# Designing a nanobody against a Stappiaceae transcriptional regulator

The target is a transcriptional regulator from Stappiaceae, possibly a single domain of it.

Target sequence: MESESQLGLATVLSVCNGPSSLSRKLGGHPTPQAISQWNRVPAERVPEISNVTGVPRHVIRPDLYQVPSLAREQSSSSPQTSKNVGVDP

Starting nanobody: DVQLVESGGGLVQAGGSLRVSCAASGRTSNTFTMGWFRQAPGKEREFVAAILLIVNNTYYADSVKGRFTISRDSAKNTVYLQMNSLKPEDTAVYYCAASKTPNIERFFLGEVVDYWGQGTQVTVSS

Structure prediction before any mutation:
């Protein structure tokens, strides 16, 4: 059985089709060989890897990141959240 | 391409339970999220639940937490939604959805959904 962090790394590598593809998405640093030695995604790499792969941070390293709230429009009491007009946060 | 086929919808009394299923077929190797949305008449489609296929993390809309459970059978490429303590407001067409990305924050919004099923009707009578 694999730890949660090992599954997070496995998810990243599956989305990318391996360490070489991930290395390229990161600009060549770290190298594919360095990535191949990981047992988990290093903490300092998580934000960038999440951004380039679309894998959520809490999936990559559940020991470091909490599950985010999925309630998008908590501040609005409007019954409809159409994105028609207005972009002002 | 991936095809999604829902089944198990029907009529049930309030307080009852129902399980809907979604079978995925085709090129499923690049699918990392499966889940359920629902649409009641005159309303927008809304997120219900999702599961990430490698890590098996599950996510629920607040309106169904504690009542609905999403699960999967990887051997059959099938995802289930167990719906307990059903209310008339759960009446909707339930759509299976799948994504090539495990990006749950966008999936919850209906973004990055690559495949939709035809839907199965769930009707909860009072």
């Amino acid at each position: 059985m694999e730890s949660e962090s090992q599954l997070g790394l496995a998810t990243v590598l599956s989305v990318c089709n391996g360490p070489s593809s991930l290395s390229r998405k990161l600009g060549g640093h770290p190298t594919p060989q360095a990535i191949s030695q990981w047992n988990r995604v290093p903490a300092e790499r998580v934000p960038e890897i999440s951004n380039v792969t679309g894998v959520p941070r809490h999936v990559i390293r559940p020991d470091l990141y909490q599950v985010p709230s999925l309630a998008r429009e908590q501040s609005s009491s409007s019954p409809q959240t159409s994105k028609n007009v207005g972009v002002d946060p | 391409d991936v095809q999604l086929v829902e089944s198990g919808g029907g009529l049930v009394q309030a307080g009852g339970s129902l399980r809907v299923s979604c079978a995925a077929s085709g090129r499923t190797s690049n699918t990392f999220t499966m889940g359920w949305f629902r649409q009641a008449p005159g309303k927008e489609r809304e997120f219900v639940a999702a599961i990430l296929l490698i890590v098996n993390n599950t996510y629920y809309a607040d309106s169904v937490k504690g009542r609905f459970t999403i699960s999967r059978d990887s051997a059959k490429n099938t995802v289930y939604l167990q719906m307990n303590s059903l209310k008339p407001e759960d009446t909707a067409v339930y759509y299976c959805a799948a994504s090539k990305t495990p990006n749950i924050e966008r999936f919850f919004l209906g973004e990055v959904v690559d495949y939709w099923g035809q839907g199965t009707q769930v009707t909860v009578s009072s």

The site combines helical target residues, including L7, T11, S14, V15, H58 and V59, with loops spanning G54 to P56 and V67 to R72. Numbering is sequential along each chain, with no antibody scheme applied. All structures and binding changes here come from computation, and none has been confirmed by measurement. Each trial mutates the incumbent, the best nanobody so far.

## Trial 1

What follows from F to Y at position 32 in CDR1, with L to S at position 109 in CDR3?

Prediction: Affinity is computed to be much lower. The incumbent's F32 rests on target S14 and V15, while L109 grazes target R72. Both mutations add hydroxyls, but no reliable pose emerges to show which matters.

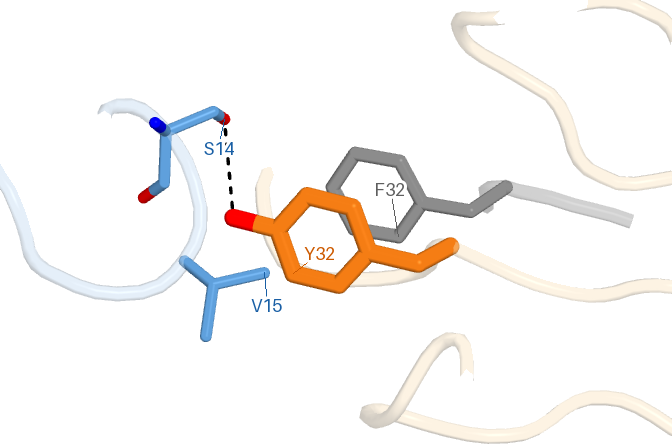
F to Y at position 32 near target S14 and V15, with old side chains gray, new ones orange and target residues blue. Each close-up shows one of several predicted models, with close polar atoms joined by dashes; the text follows the consensus of the predictions, so the two can differ.

## Trial 2

How does V to I at position 55 in CDR2 fare with L to G at position 109?

Prediction: The pair is computed to be strongly unfavorable. Binder V55 sits against target L7 and V59. Isoleucine might crowd them, or glycine might loosen CDR3; the variant cannot be placed confidently.

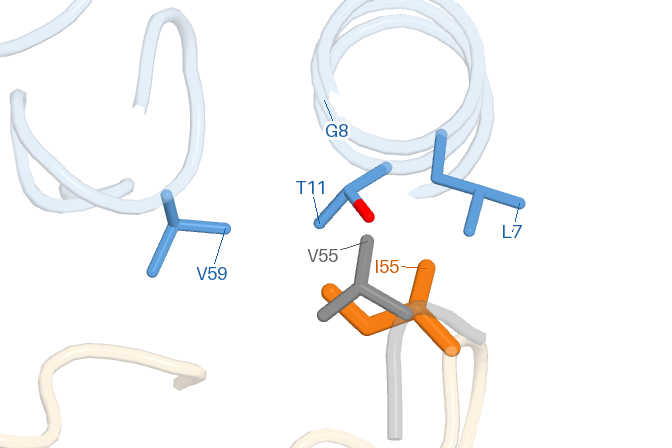
V to I at position 55, beside target L7, G8, T11 and V59.

## Trial 3

What about F to V at position 32 and F to Y at position 108 in CDR3?

Prediction: These mutations are predicted to destabilize the complex greatly, leaving the pose uncertain. Valine removes the ring facing target S14 and V15, while tyrosine adds polarity to the ring lying on target L70 and A71.

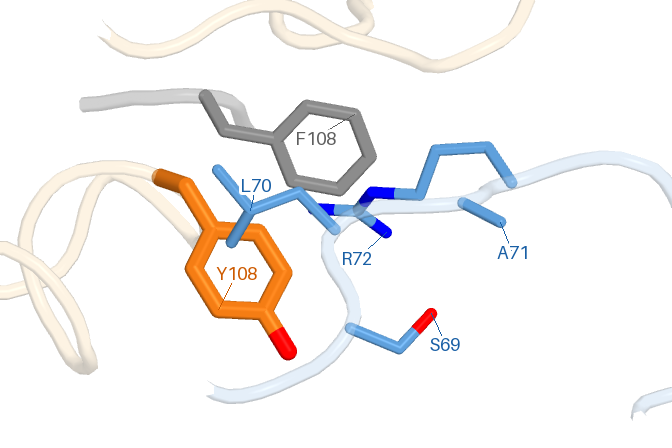
F to Y at position 108, near target S69 to R72.

## Trial 4

Does Y to F at position 59 in CDR2, with L to I at position 109, alter binding?

Prediction: Predicted affinity is far lower. Binder Y59 hydrogen-bonds to target H58 and packs against H58, V67 and L70. Phenylalanine lacks the hydroxyl, a plausible cause, though no dependable pose is available to check.

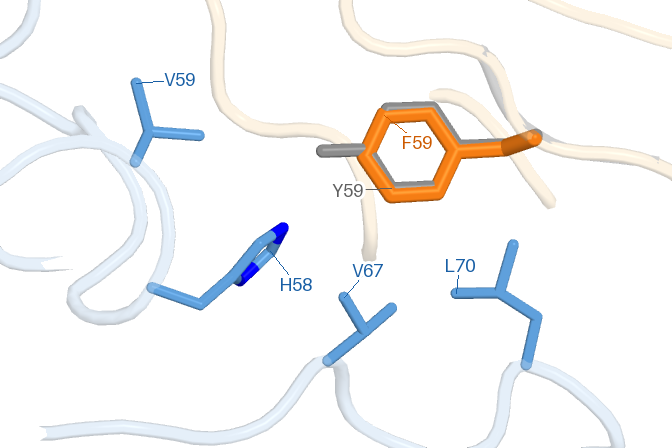
Y to F at position 59, overlaid on the incumbent's pose near target H58, V67 and L70.

## Trial 5

Where do V to L at position 55 and Y to L at position 59 lead?

Prediction: They are predicted to diminish binding sharply, with no settled pose. One leucine changes the shape offered to target L7 and V59; the other gives up both the ring and the hydroxyl facing target H58.

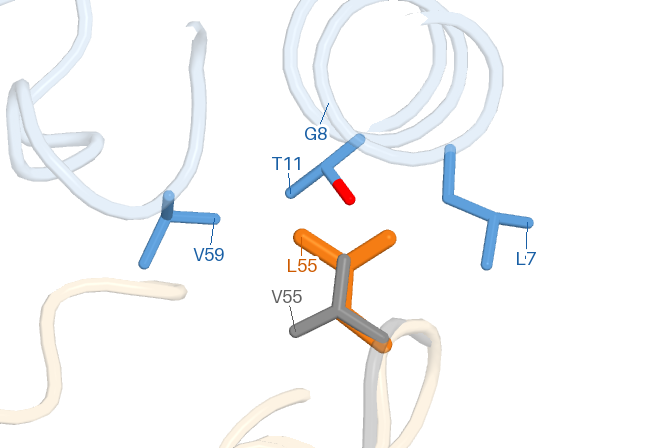
V to L at position 55, overlaid on the incumbent's pose near target L7 and V59.

## Trial 6

What results from I to V at position 54 and Y to H at position 59, both in CDR2?

Prediction: The combination is computed to be highly unfavorable, and its placement is unresolved. Valine trims the side chain touching target T11. Histidine can hydrogen-bond, but may be too short to reach target H58 as tyrosine does.

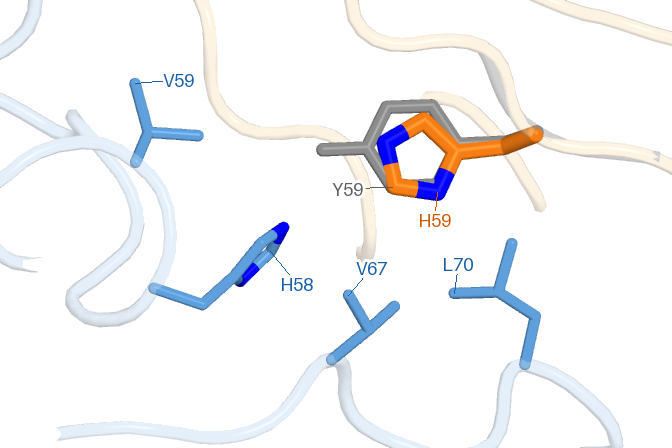
Y to H at position 59, overlaid on the incumbent's pose near target H58, V67 and L70.

## Trial 7

How does F to V at position 32 do alongside E to I at position 105 in CDR3?

Prediction: Computed affinity is much lower, without a credible pose. Binder E105 lies against target P68. Isoleucine could suit a proline neighbor, but it removes a charge, and the loss of the F32 ring obscures its effect.

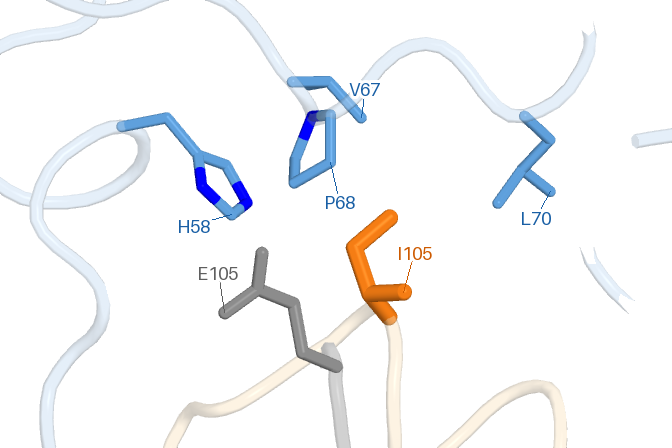
E to I at position 105, near target V67, P68 and L70.

## Trial 8

What happens with L to I at position 52 and N to I at position 57, both in CDR2?

Prediction: The pair is predicted to boost binding and becomes the incumbent. Binder N57 only brushes target H58 and V59, whereas I57 packs against both, and I52 keeps leucine's contact with V59. The pose shifts, and binder P102 leaves target T11. Better nonpolar cover of V59 is a likely explanation, though neither mutation is tested alone.

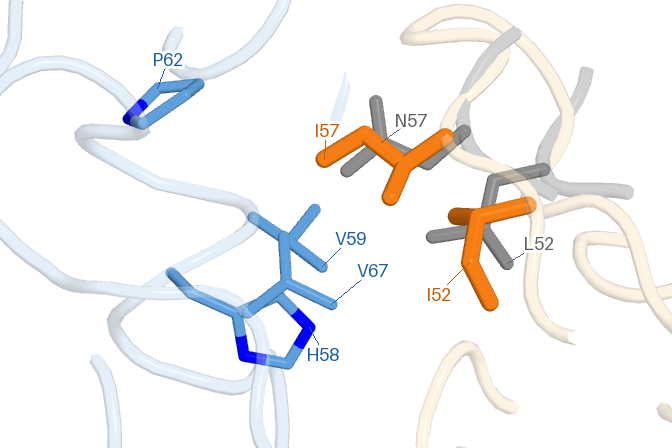
N to I at position 57 and L to I at position 52, near target H58 and V59.

## Trial 9

What is the effect of F to L at position 32 with F to I at position 108?

Prediction: The complex is predicted to be greatly destabilized. Binder L32 hardly reaches target S14 and V15, and I108 loses target L70 and A71. In the shifted pose, binder P102 regains target T11, but I52 leaves target V59. These smaller, branched side chains apparently cover less than the rings do.

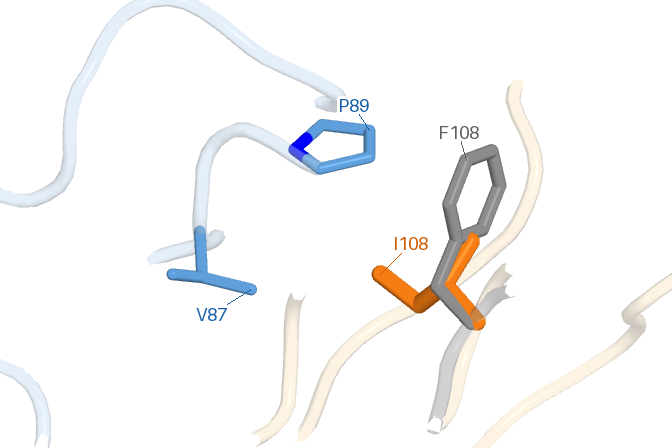
F to I at position 108, with the old binder overlaid on the new pose, near target V87 and P89.

## Trial 10

And if F to L at position 32 accompanies I to Y at position 54?

Prediction: Predicted affinity is far lower, and no trustworthy pose is found. The incumbent's I54 nestles against target L7 and T11, where tyrosine may be too bulky, but L32 could also be responsible.

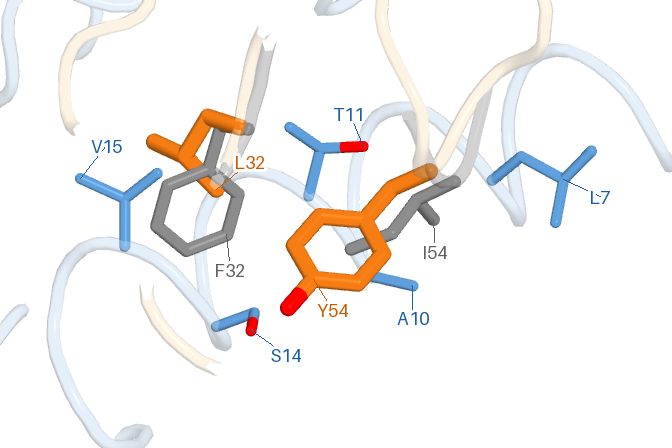
I to Y at position 54 and F to L at position 32, overlaid on the incumbent's pose near target L7, T11, S14 and V15.

## Trial 11

How do I to S at position 54 and I to V at position 104 in CDR3 perform?

Prediction: Together they are computed to be unfavorable. Binder S54 hydrogen-bonds to target T11 but gives up L7, and V104 abandons target L70 for a glancing contact with P56. The pose moves, taking binder I52 off target V59. The new hydrogen bond seemingly cannot repay the lost hydrophobic packing.

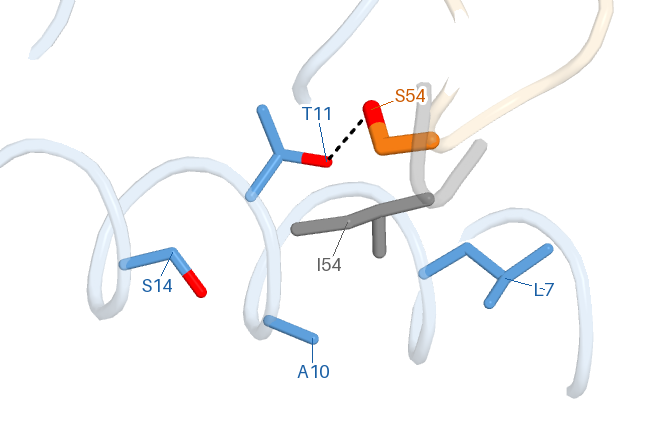
I to S at position 54, near target L7, A10, T11 and S14.

## Trial 12

What comes of N to Q at position 103 and F to H at position 108, both in CDR3?

Prediction: They are predicted to stabilize the complex, and both are carried forward. Binder N103 skims target G54 and P56, while the longer Q103 packs on G54. H108 keeps a ring against target L70 and hydrogen-bonds to the backbone of A71. These gains may outweigh binder I52 leaving target V59 as the pose adjusts.

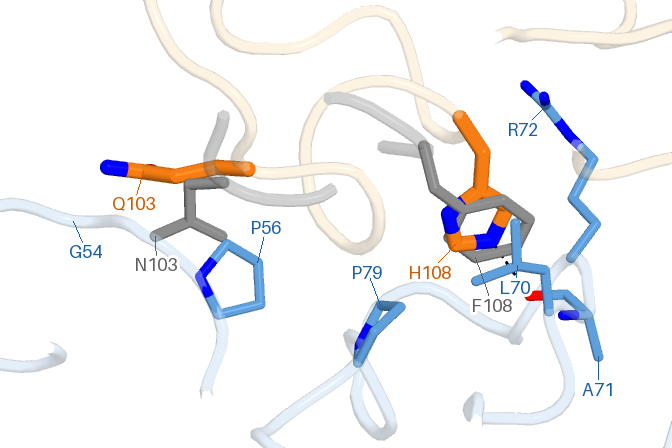
F to H at position 108 and N to Q at position 103, near target G54, P56, L70 and A71.

## Trial 13

What does I to L at position 57 do with Q to N at position 103?

Prediction: Predicted affinity is lower. Binder L57 still meets target V59, but N103 returns to skimming target G54 and P56. The pose shifts and binder H108 loses its bond to target A71, suggesting that this bond depends on how the whole nanobody is seated.

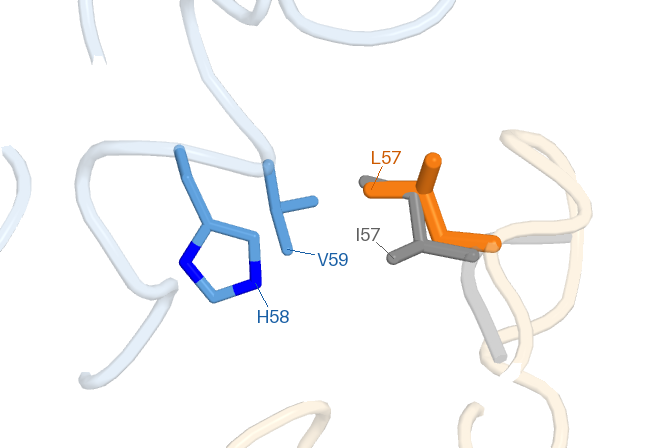
I to L at position 57, beside target H58 and V59.

## Trial 14

How does the complex respond to F to N at position 32 and E to D at position 105?

Prediction: The mutations are predicted to diminish binding. Binder N32 only grazes target T11, S14 and V15, and D105 loses target P68, so both may be too short. As the pose shifts, binder P102 regains target T11, and the H108 backbone bond moves from target A71 to L70.

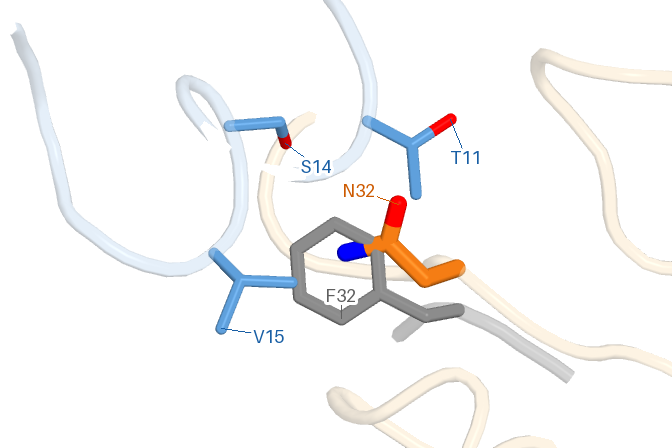
F to N at position 32, near target T11, S14 and V15.

## Trial 15

What about I to Y at position 57 with E to F at position 105?

Prediction: This pair is computed to be very unfavorable. Large rings replace the side chains touching target V59 and P68. Crowding is possible, but with no convincing pose the cause stays open.

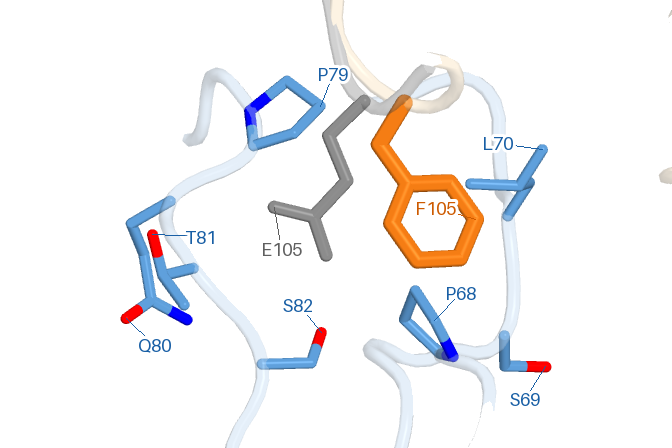
E to F at position 105, overlaid on the incumbent's pose near target P68, S69 and L70.

## Trial 16

Where do F to Q at position 32 and L to I at position 109 leave the design?

Prediction: Computed affinity is essentially unchanged, so the incumbent stays. Binder Q32 hydrogen-bonds to target S14 and still packs on V15, so a ring appears dispensable here. I109 loses only a faint contact with target A71, which points indirectly to position 59 as the trouble in trial 4.

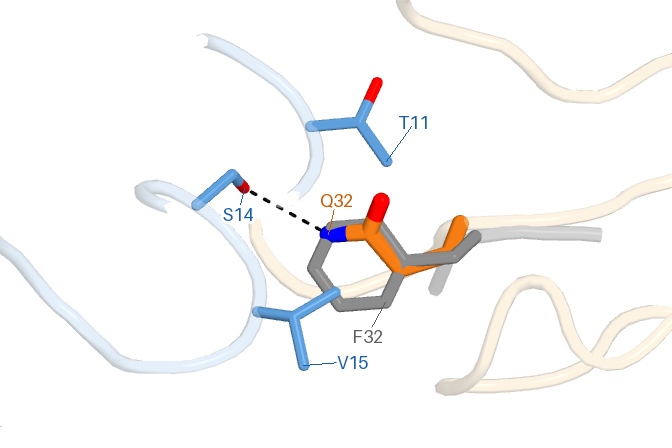
F to Q at position 32, near target T11, S14 and V15.

## Trial 17

What follows from F to K at position 32 and V to T at position 55?

Prediction: They are predicted to destabilize the complex severely. The nanobody adopts a different pose, with K32 on target G54 instead of S14 and V15. Binder T55 leaves target L7 and V59 and scarcely meets the target's V55. Added charge and polarity probably suit the original, largely nonpolar patches poorly.

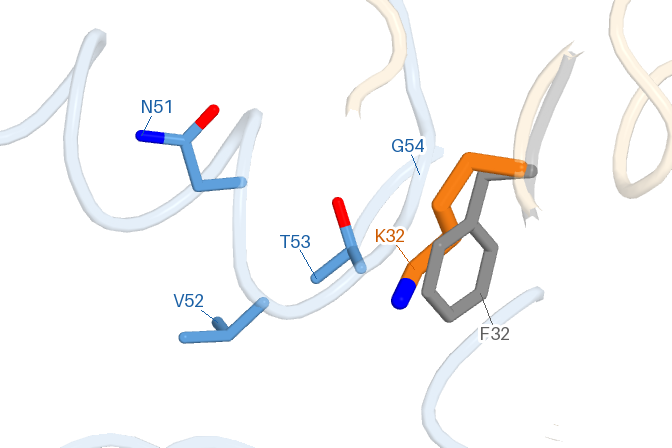
F to K at position 32, with the old binder overlaid on the new pose, near target N51 to G54.

## Trial 18

How does V to I at position 55 fare with Y to D at position 59?

Prediction: Predicted affinity is much lower, and the pose is indeterminate. Isoleucine adds bulk by target L7 and V59, while aspartate puts a short, charged group where tyrosine bonds to target H58 and covers V67 and L70.

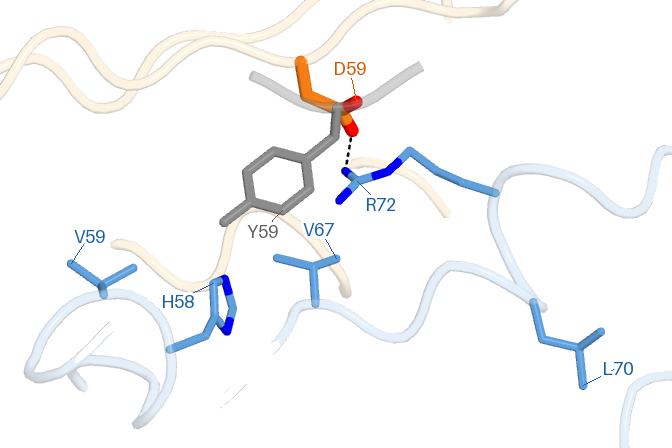
Y to D at position 59, near target H58, V67, L70 and R72.

## Trial 19

What happens with Y to R at position 59 and L to E at position 109?

Prediction: The pair is predicted to diminish binding greatly, with no reliable placement. Arginine has reach but may fit poorly against target H58, V67 and L70. Glutamate adds another charge where leucine just brushes target A71.

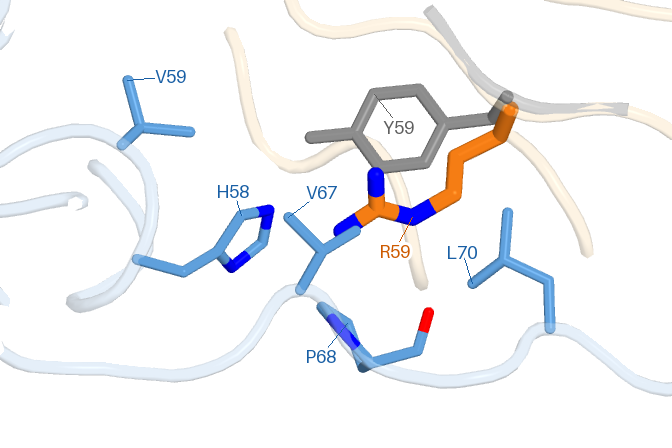
Y to R at position 59, overlaid on the incumbent's pose near target H58, V67 and L70.

## What this target wants

The best design comes from trial 12 and carries I52, I57, Q103 and H108. Its predicted affinity is far higher than that of the starting nanobody, and its modelled interface is moderately confident.

Final sequence: DVQLVESGGGLVQAGGSLRVSCAASGRTSNTFTMGWFRQAPGKEREFVAAIILIVNITYYADSVKGRFTISRDSAKNTVYLQMNSLKPEDTAVYYCAASKTPQIERFHLGEVVDYWGQGTQVTVSS

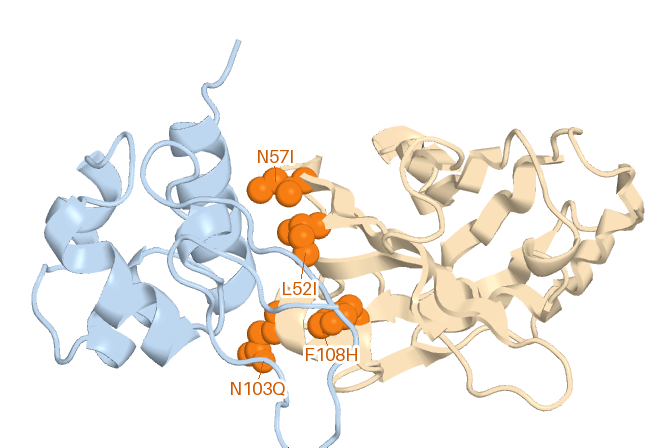
The final complex, with the target pale blue, the binder pale orange and side chains that differ from the start as orange spheres.

Because every trial pairs two mutations, preferences at single positions are inferences. In CDR2, the predictions favor compact hydrophobic side chains: I54 on target A10 and T11, V55 on target L7 and V59, and I57 on target V59. They also favor binder Y59, which combines a hydrogen bond to target H58 with packing on V67 and L70. In CDR1, position 32 appears to need a side chain that fits against target S14 and V15, as phenylalanine or glutamine does.

In CDR3, the favored design sets P102 on target V15, V55 and P56, Q103 on target G54, and E105 on target P68. Binder I104, H108 and framework F47 gather around target L70, with H108 also bonding to the backbone of A71.

The predictions argue against replacing binder V55 or Y59, adding bulky rings at positions 54 or 57, and shortening the side chains at 103 to 105. They favor hydrogen bonds that come with the existing packing preserved.